# Nanobody substitutions against the GST C-terminal domain of rice IN2-1 homolog B

The starting design is a 122-residue nanobody (VHH) that sits on a mostly helical face of its target, the GST C-terminal domain of Protein IN2-1 homolog B from Oryza sativa subsp. japonica.

Target sequence: DSEKQQFAEELLAYTDAFNKASYSSIVAKGDVCDEAVAALDKIEAALSKFNDGPFFLGQFSLVDIAYVPFIERFQIFFSGIKNYDITKGRPNLQKFIEEVNKIHAYTETKQDPQFLLEHTKKRL

Starting design: DVQLVESGGGSVQAGGSLRLSCAASGRTDSIHIMAWFRQAPGKEREFVVAINLEVLLTSYADSVKGRFTISVDNAKDTVYLQMNSLKPEDTAVYYCAAISLFSGGRPSRFYWGLGTQVTVSS

Predicted starting complex, target first:
């Protein structure tokens, strides 16, 4: 899908600006900076671009695995350091985080090598 | 910089299996994601699979789900692509990619290998 591919490239390129705005606000004195709020609002809007699922391209993709560790860290850091809930007023971001957490649990179960080996041996 | 060397390509009949390897060297501590892309003749390069090395979260293209599996070695310098139940449509040059997702102001970078040919015959 050409539109999704182009958007994916834009979002991957945006990771450095998103991270810079967020970390700068976290380490600065005072309340959350306007630049970080704008960056989070851009992420919220980006999550509404496609309507075939809750992820950046609708379905789970490379873009999501790029953003997940940063979004999860920033949720922790903004909450703990700035008393700022990045999901308040951002329902798409809230849904994204909820759905990613389901994938982490699924991935941990499927990635047990000893379990997979034993299961495969039974079927042979 | 980062250098990527693919290996394991070859020819198999439909239904067969191949295992690709991608060894990363150089400044590998800056790599966040390892990925495989492929390019069939006359087509654009397309995403196959990626793994985020920090959290081991994976994403597969729909066309390969259930048939392909990405894994990494303990040092996280080599990724593997196990390709099972291969189809003629999987015929392509397979490229390893490494992606440095920068935090702290450096721009994101893609690093590409030279590719390894996979040919699946009917």

Numbering is sequential along each chain, with no antibody scheme. In the binder's CDR2, Leu57 nestles among target Phe60, Ile65, Val68, Ile103 and His104, Asn52 and Ser59 hydrogen-bond to the target backbone, and Glu54 forms a salt bridge with target Arg73. Binder Ile33, Phe47 and Ile99 gather around target Leu62. In CDR3, Leu101 rests on target Ala66 and Phe70, while Ser108 and Phe110 reach the helix bearing target Leu12.

All structures and binding outcomes here are computational estimates, and none has been measured.

## Trial 1: Leu57 to Tyr

For Leu57 to Tyr, the prediction is that binding is sharply down. The leucine occupies a largely hydrophobic patch around target Phe60, Ile65, Val68 and Ile103, and with tyrosine the binder cannot be placed reliably. A longer, rigid ring with a polar tip probably fits this patch less well than a branched aliphatic chain.

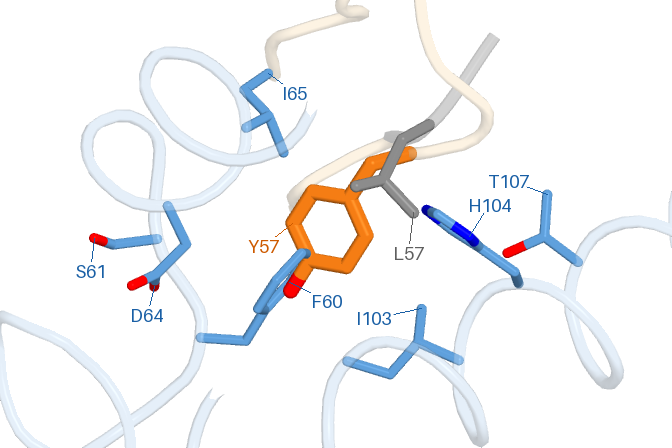
Binder Leu57 (gray) to Tyr (orange), overlaid on the earlier pose, with target residues including Phe60, Ile65 and Ile103 in blue. Each close-up shows one of several predicted models, with close polar atoms joined by dashes; the description keeps to bonds found in a majority of the models.

## Trial 2: Leu57 to Gln, Ser103 to Leu, Pro107 to Lys

Predicted binding after these substitutions is far worse than that of the best design so far, and no dependable pose emerges. In CDR3, Ser103 and Pro107 originally just graze target Asn19 and Asp16, respectively. A polar amide in place of the well-packed binder Leu57 is a plausible cause, though its effect is not isolated.

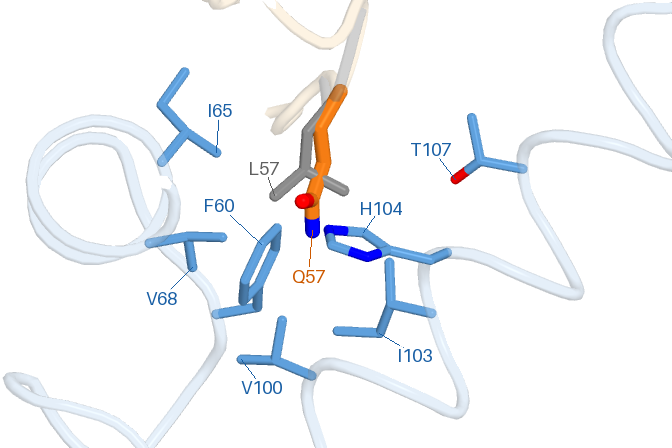
Leu57 to Gln, overlaid on the earlier pose, near target Phe60, Ile65, Val68 and Ile103.

## Trial 3: Leu56 to Asp, Leu57 to Asp, Ser59 to Phe

This variant is expected to bind the target far worse, and its placement is uncertain. Binder Leu56 is peripheral, but Leu57 has hydrophobic surroundings, and Ser59 lies against target Phe60 and Ser61, hydrogen-bonding to the Phe60 backbone. Burying a charge at 57 or exchanging that hydroxyl for a bulky ring could each be costly.

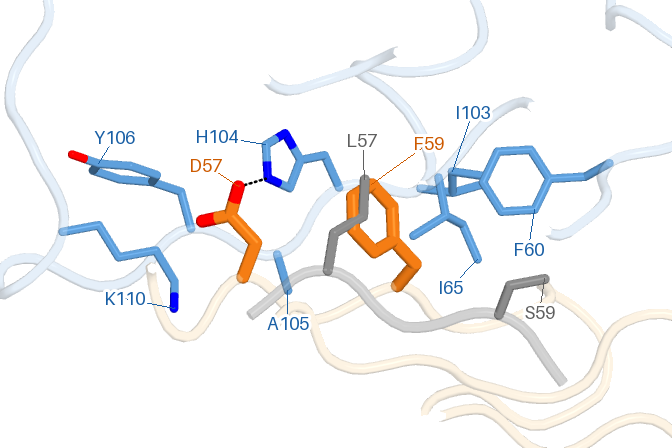
Leu57 to Asp and Ser59 to Phe, with target Phe60, Ile65, Ile103 and Tyr106.

## Trial 4: Asn52 to Leu, Val55 to Thr

Applied together, these CDR2 substitutions are predicted to be roughly neutral for binding. Binder residue 52 trades its hydrogen bond to the backbone of target Ile65 for nonpolar contact with Pro69, while Thr55 only brushes target His104.

Elsewhere, binder Phe102 gains contact with target Lys20, binder Leu57 loses target Ile65, and binder Ser108 moves its hydrogen bonds from target Leu12 and Thr15 to Asp16. Gains and losses may cancel, and the starting design stays.

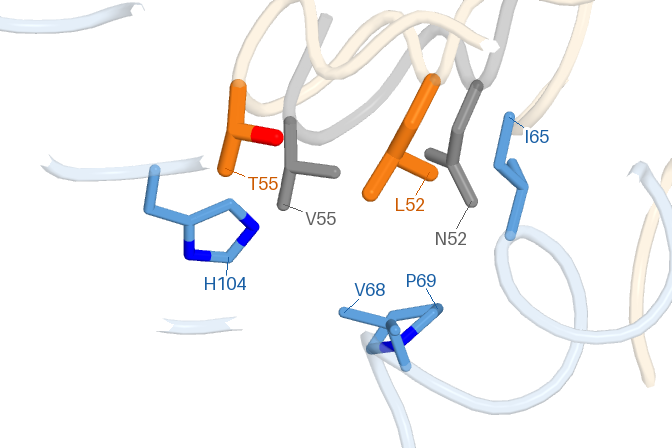
Asn52 to Leu and Val55 to Thr, with target Ile65, Val68, Pro69 and His104.

## Trial 5: Asn52 to Leu, Val55 to Thr, Phe102 to Trp

Modelled binding under these substitutions is improved, and all three are carried forward. Where Phe102 in CDR3 only skims target Asp16 and Asn19, tryptophan lies against Asp16, Asn19, Lys20 and Tyr23. Binder Leu52 again meets target Pro69, and Thr55 has no stable partner. The pose shifts, binder Ile33 leaves target Leu62, and binder Ser108 again switches to target Asp16.

Only Trp102 distinguishes this variant from trial 4, so it earns the credit in this background. Its larger indole probably covers more of the helix surface.

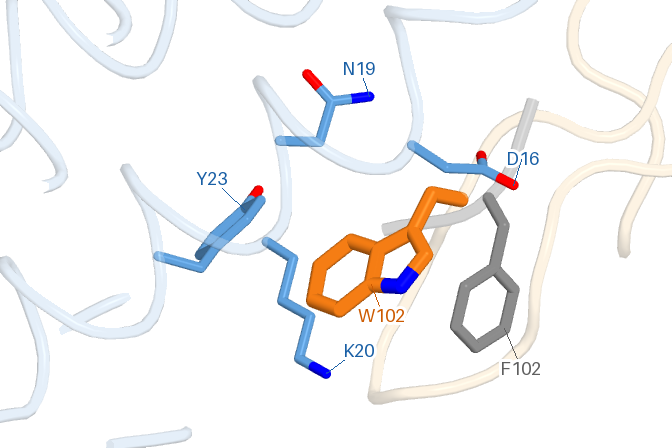
Phe102 to Trp, with target Asp16, Asn19, Lys20 and Tyr23.

## Trial 6: Ile33 to Val

The computed call for Ile33 to Val is that binding is steeply down. This CDR1 isoleucine sits on target Ile65 and Ala66, and the valine variant finds no convincing pose. Valine is just one methylene smaller, which suggests that reach matters here as well as hydrophobicity.

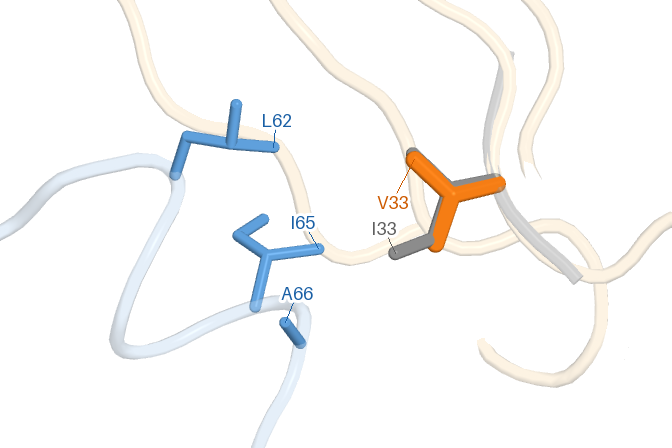
Ile33 to Val, overlaid on the earlier pose, with target Leu62, Ile65 and Ala66.

## Trial 7: Leu57 to Trp, Ile99 to Val

After this pair, predicted binding is far below that of the best design so far. Binder Leu57 fills the patch by target Phe60 and Val68, whereas Ile99 in CDR3 only lightly meets target Leu62. The variant's contacts cannot be assigned. An oversized indole is a likely problem, but the shorter valine may contribute.

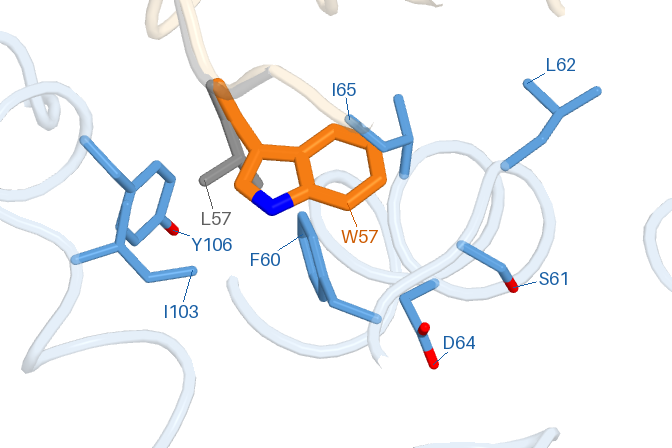
Leu57 to Trp, overlaid on the earlier pose, near target Phe60, Ile65, Ile103 and Tyr106.

## Trial 8: Ser108 to Met

The Ser108 to Met variant is predicted to bind better and becomes the best design so far. This CDR3 position gives up its side-chain hydrogen bond to target Asp16, keeps the backbone one, and gains contact with target Leu12. Methionine's flexible, nonpolar chain appears to be worth more here than the serine hydroxyl.

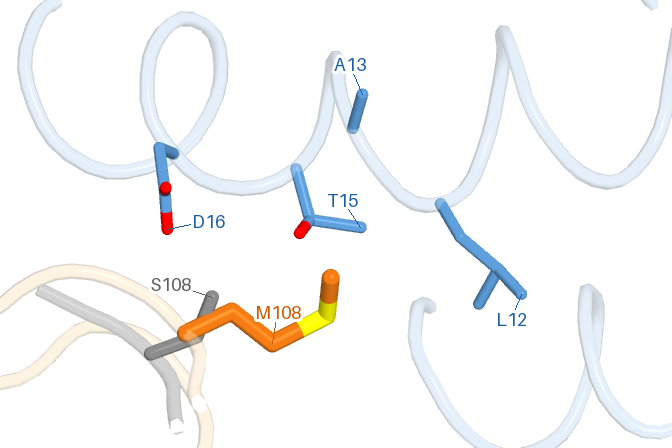
Ser108 to Met, with target Leu12, Ala13, Thr15 and Asp16.

## Trial 9: Gly105 to Asp

In this binder, Gly105 to Asp is predicted to be detrimental to binding. Neither residue at this CDR3 position holds a contact with the target, so contacts do not explain the loss. The loop may need glycine's backbone freedom, and the glycine stays.

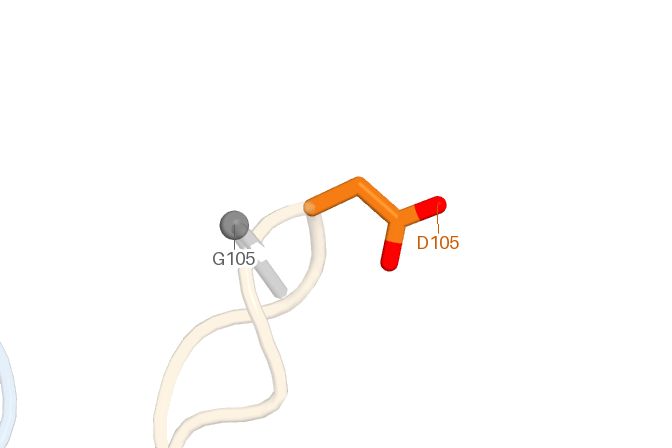
Gly105 to Asp, with no target residue near enough to draw.

## Trial 10: Ala50 to Gln, Ser59 to Asp, Leu101 to Phe

Computed binding with these substitutions is severely impaired, leaving no trustworthy pose. Beforehand, Ala50 in CDR2 just reaches target Leu62 and Ile65, binder Ser59 bonds to the target's Phe60 backbone, and binder Leu101 covers target Ala66 and Phe70. Every replacement adds bulk, and aspartate lacks serine's hydrogen-bond donor, so any could be responsible.

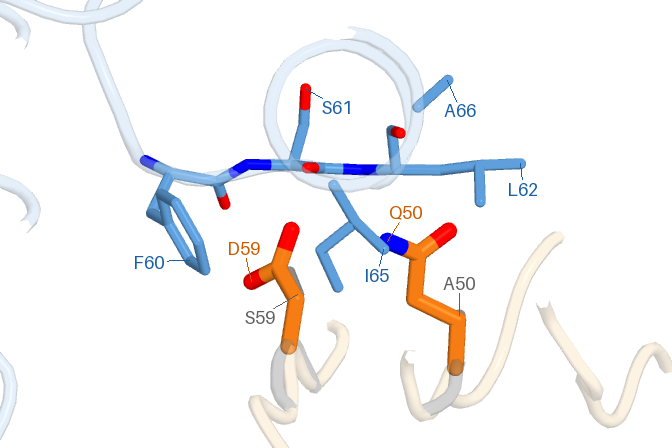
Ser59 to Asp and Ala50 to Gln, overlaid on the earlier pose, near target Phe60, Ser61, Leu62 and Ile65.

## Trial 11: Leu56 to Arg

For Leu56 to Arg, predicted binding is essentially flat. Neither side chain at this CDR2 position engages the target consistently, which may be why a charge is tolerated. The substitution is not adopted in this trial.

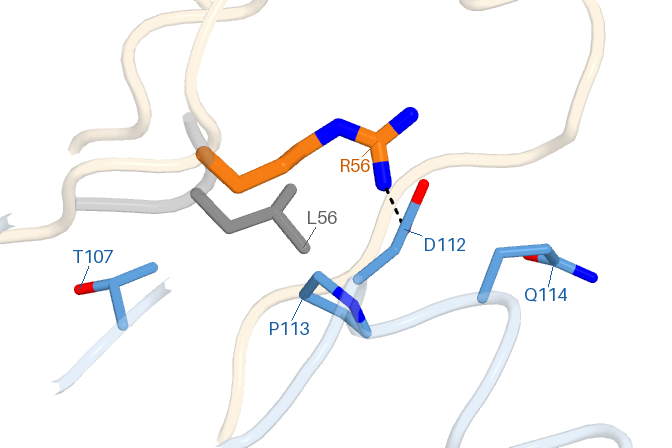
Leu56 to Arg, with target Thr107, Asp112, Pro113 and Gln114.

## Trial 12: Ile33 to Val, Ser59 to Asp, Pro107 to Ala

Expected binding after these changes is far weaker than that of the best design so far, and the pose is unresolved. Shortening binder Ile33, over target Ile65 and Ala66, is damaging alone in trial 6 and could suffice. Binder Asp59 may also forfeit the bond to target Phe60, while Pro107 has only a glancing contact with target Asp16 to lose.

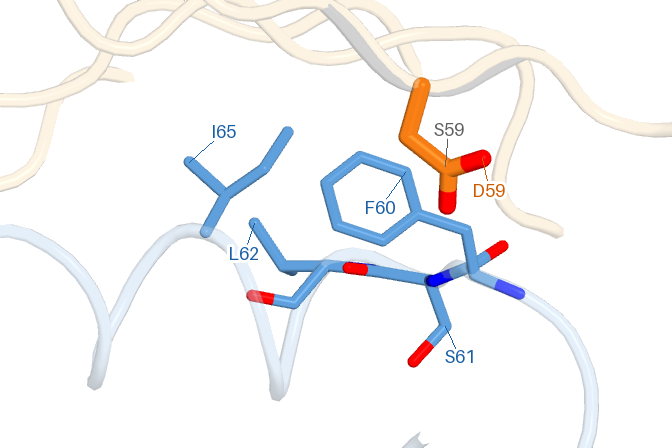
Ser59 to Asp, overlaid on the earlier pose, with target Phe60, Ser61, Leu62 and Ile65.

## Trial 13: Leu101 to Pro

The Leu101 to Pro variant is modelled as binding far worse. Leucine presses against target Ala66 and Phe70, and with proline the binder has no clear placement. Proline is shorter and constrains the backbone, so it may both lose that packing and distort CDR3 beside Trp102.

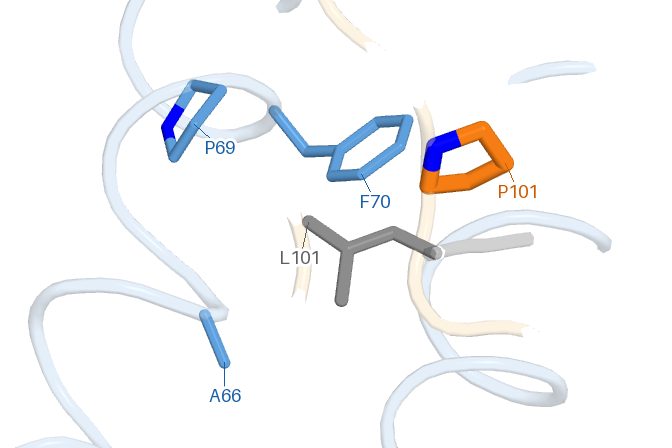
Leu101 to Pro, with target Ala66, Pro69 and Phe70.

## Trial 14: Asp29 to Phe, Leu56 to Arg

Together, these substitutions are predicted to benefit binding, and both are kept. Position 29 in CDR1 has no lasting target contact before or after, and binder Arg56 merely grazes target Thr109. Since Arg56 alone is neutral in trial 11, the gain seems to need Phe29, by itself or in combination. The contacts do not explain why.

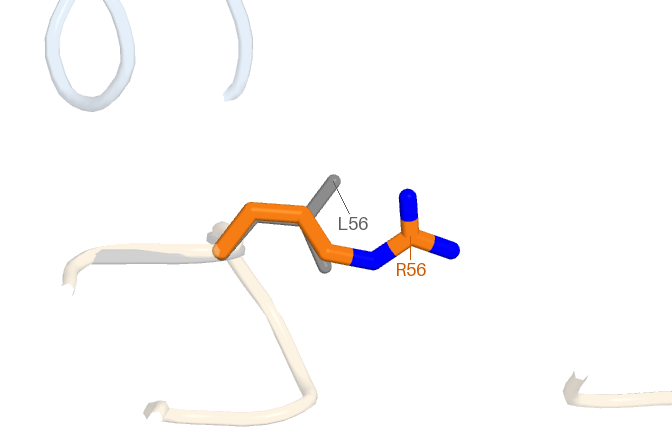
Leu56 to Arg, with no target residue close enough to show.

## Trial 15: Leu57 to Phe, Leu101 to Val, Trp102 to Phe

Predicted binding under this combination is greatly impaired, with no reliable pose. All three binder positions are well engaged beforehand: Leu57 around target Phe60 and Tyr106, Leu101 on target Ala66 and Phe70, and Trp102 along the target's Asp16 to Tyr23 stretch. Undoing the tryptophan gain probably hurts, as may the altered shape at 57 and shorter reach at 101.

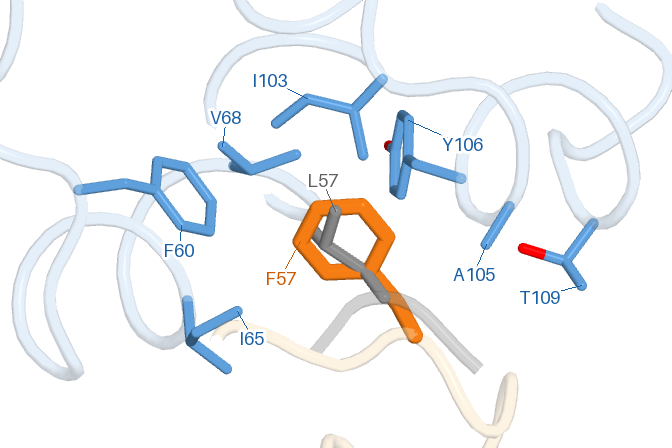
Leu57 to Phe, near target Phe60, Ile65, Val68, Ile103 and Tyr106.

## Trial 16: Leu57 to Thr, Ser59 to Val

The prediction for this pair is that binding is down heavily, and the new contacts are uncertain. Threonine is smaller and more polar than the leucine it replaces against target Ile65, Val68 and Ile103. Valine lacks serine's hydroxyl for bonding to target Phe60. Either could account for the loss.

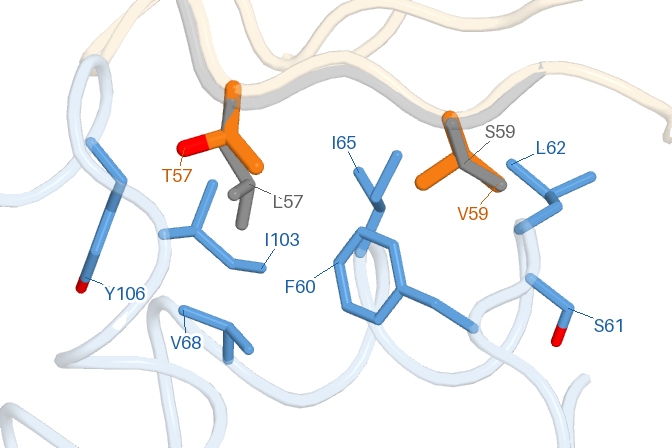
Leu57 to Thr and Ser59 to Val, overlaid on the earlier pose, near target Phe60, Ser61, Ile65 and Val68.

## The resulting design and what the target favors

The best design overall comes from trial 14 and carries Asp29 to Phe, Asn52 to Leu, Val55 to Thr, Leu56 to Arg, Phe102 to Trp and Ser108 to Met. It is predicted to bind far better than the start, with moderate confidence in its modelled interface.

Final design: DVQLVESGGGSVQAGGSLRLSCAASGRTFSIHIMAWFRQAPGKEREFVVAILLETRLTSYADSVKGRFTISVDNAKDTVYLQMNSLKPEDTAVYYCAAISLWSGGRPMRFYWGLGTQVTVSS

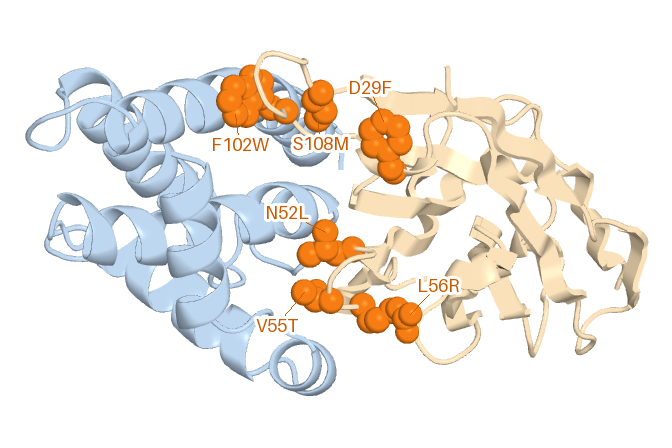
The final complex, with the target pale blue, the binder pale orange and side chains that differ from the start as orange spheres.

The predictions favor closely fitted aliphatic side chains at the binder's center: Ile33 on target Leu62, Ile65 and Ala66, Leu57 in the patch around target Phe60 and Val68, and Leu101 on target Ala66 and Phe70. Binder Ser59 supplies a hydrogen bond, though it is never changed alone, and the salt bridge from binder Glu54 to target Arg73 is untested. Along the target helix from Leu12 to Tyr23, larger hydrophobic side chains are favored, namely tryptophan at binder position 102 and methionine at 108. Binder Phe29 with Arg56 is also favored, for unclear reasons.

The predictions argue against valine at binder position 33, tyrosine at 57, proline at 101 and aspartate at 105. Every other replacement of Leu57 or Ser59 also fares poorly, always alongside other substitutions, so keeping the leucine and the small hydroxyl is the safer choice.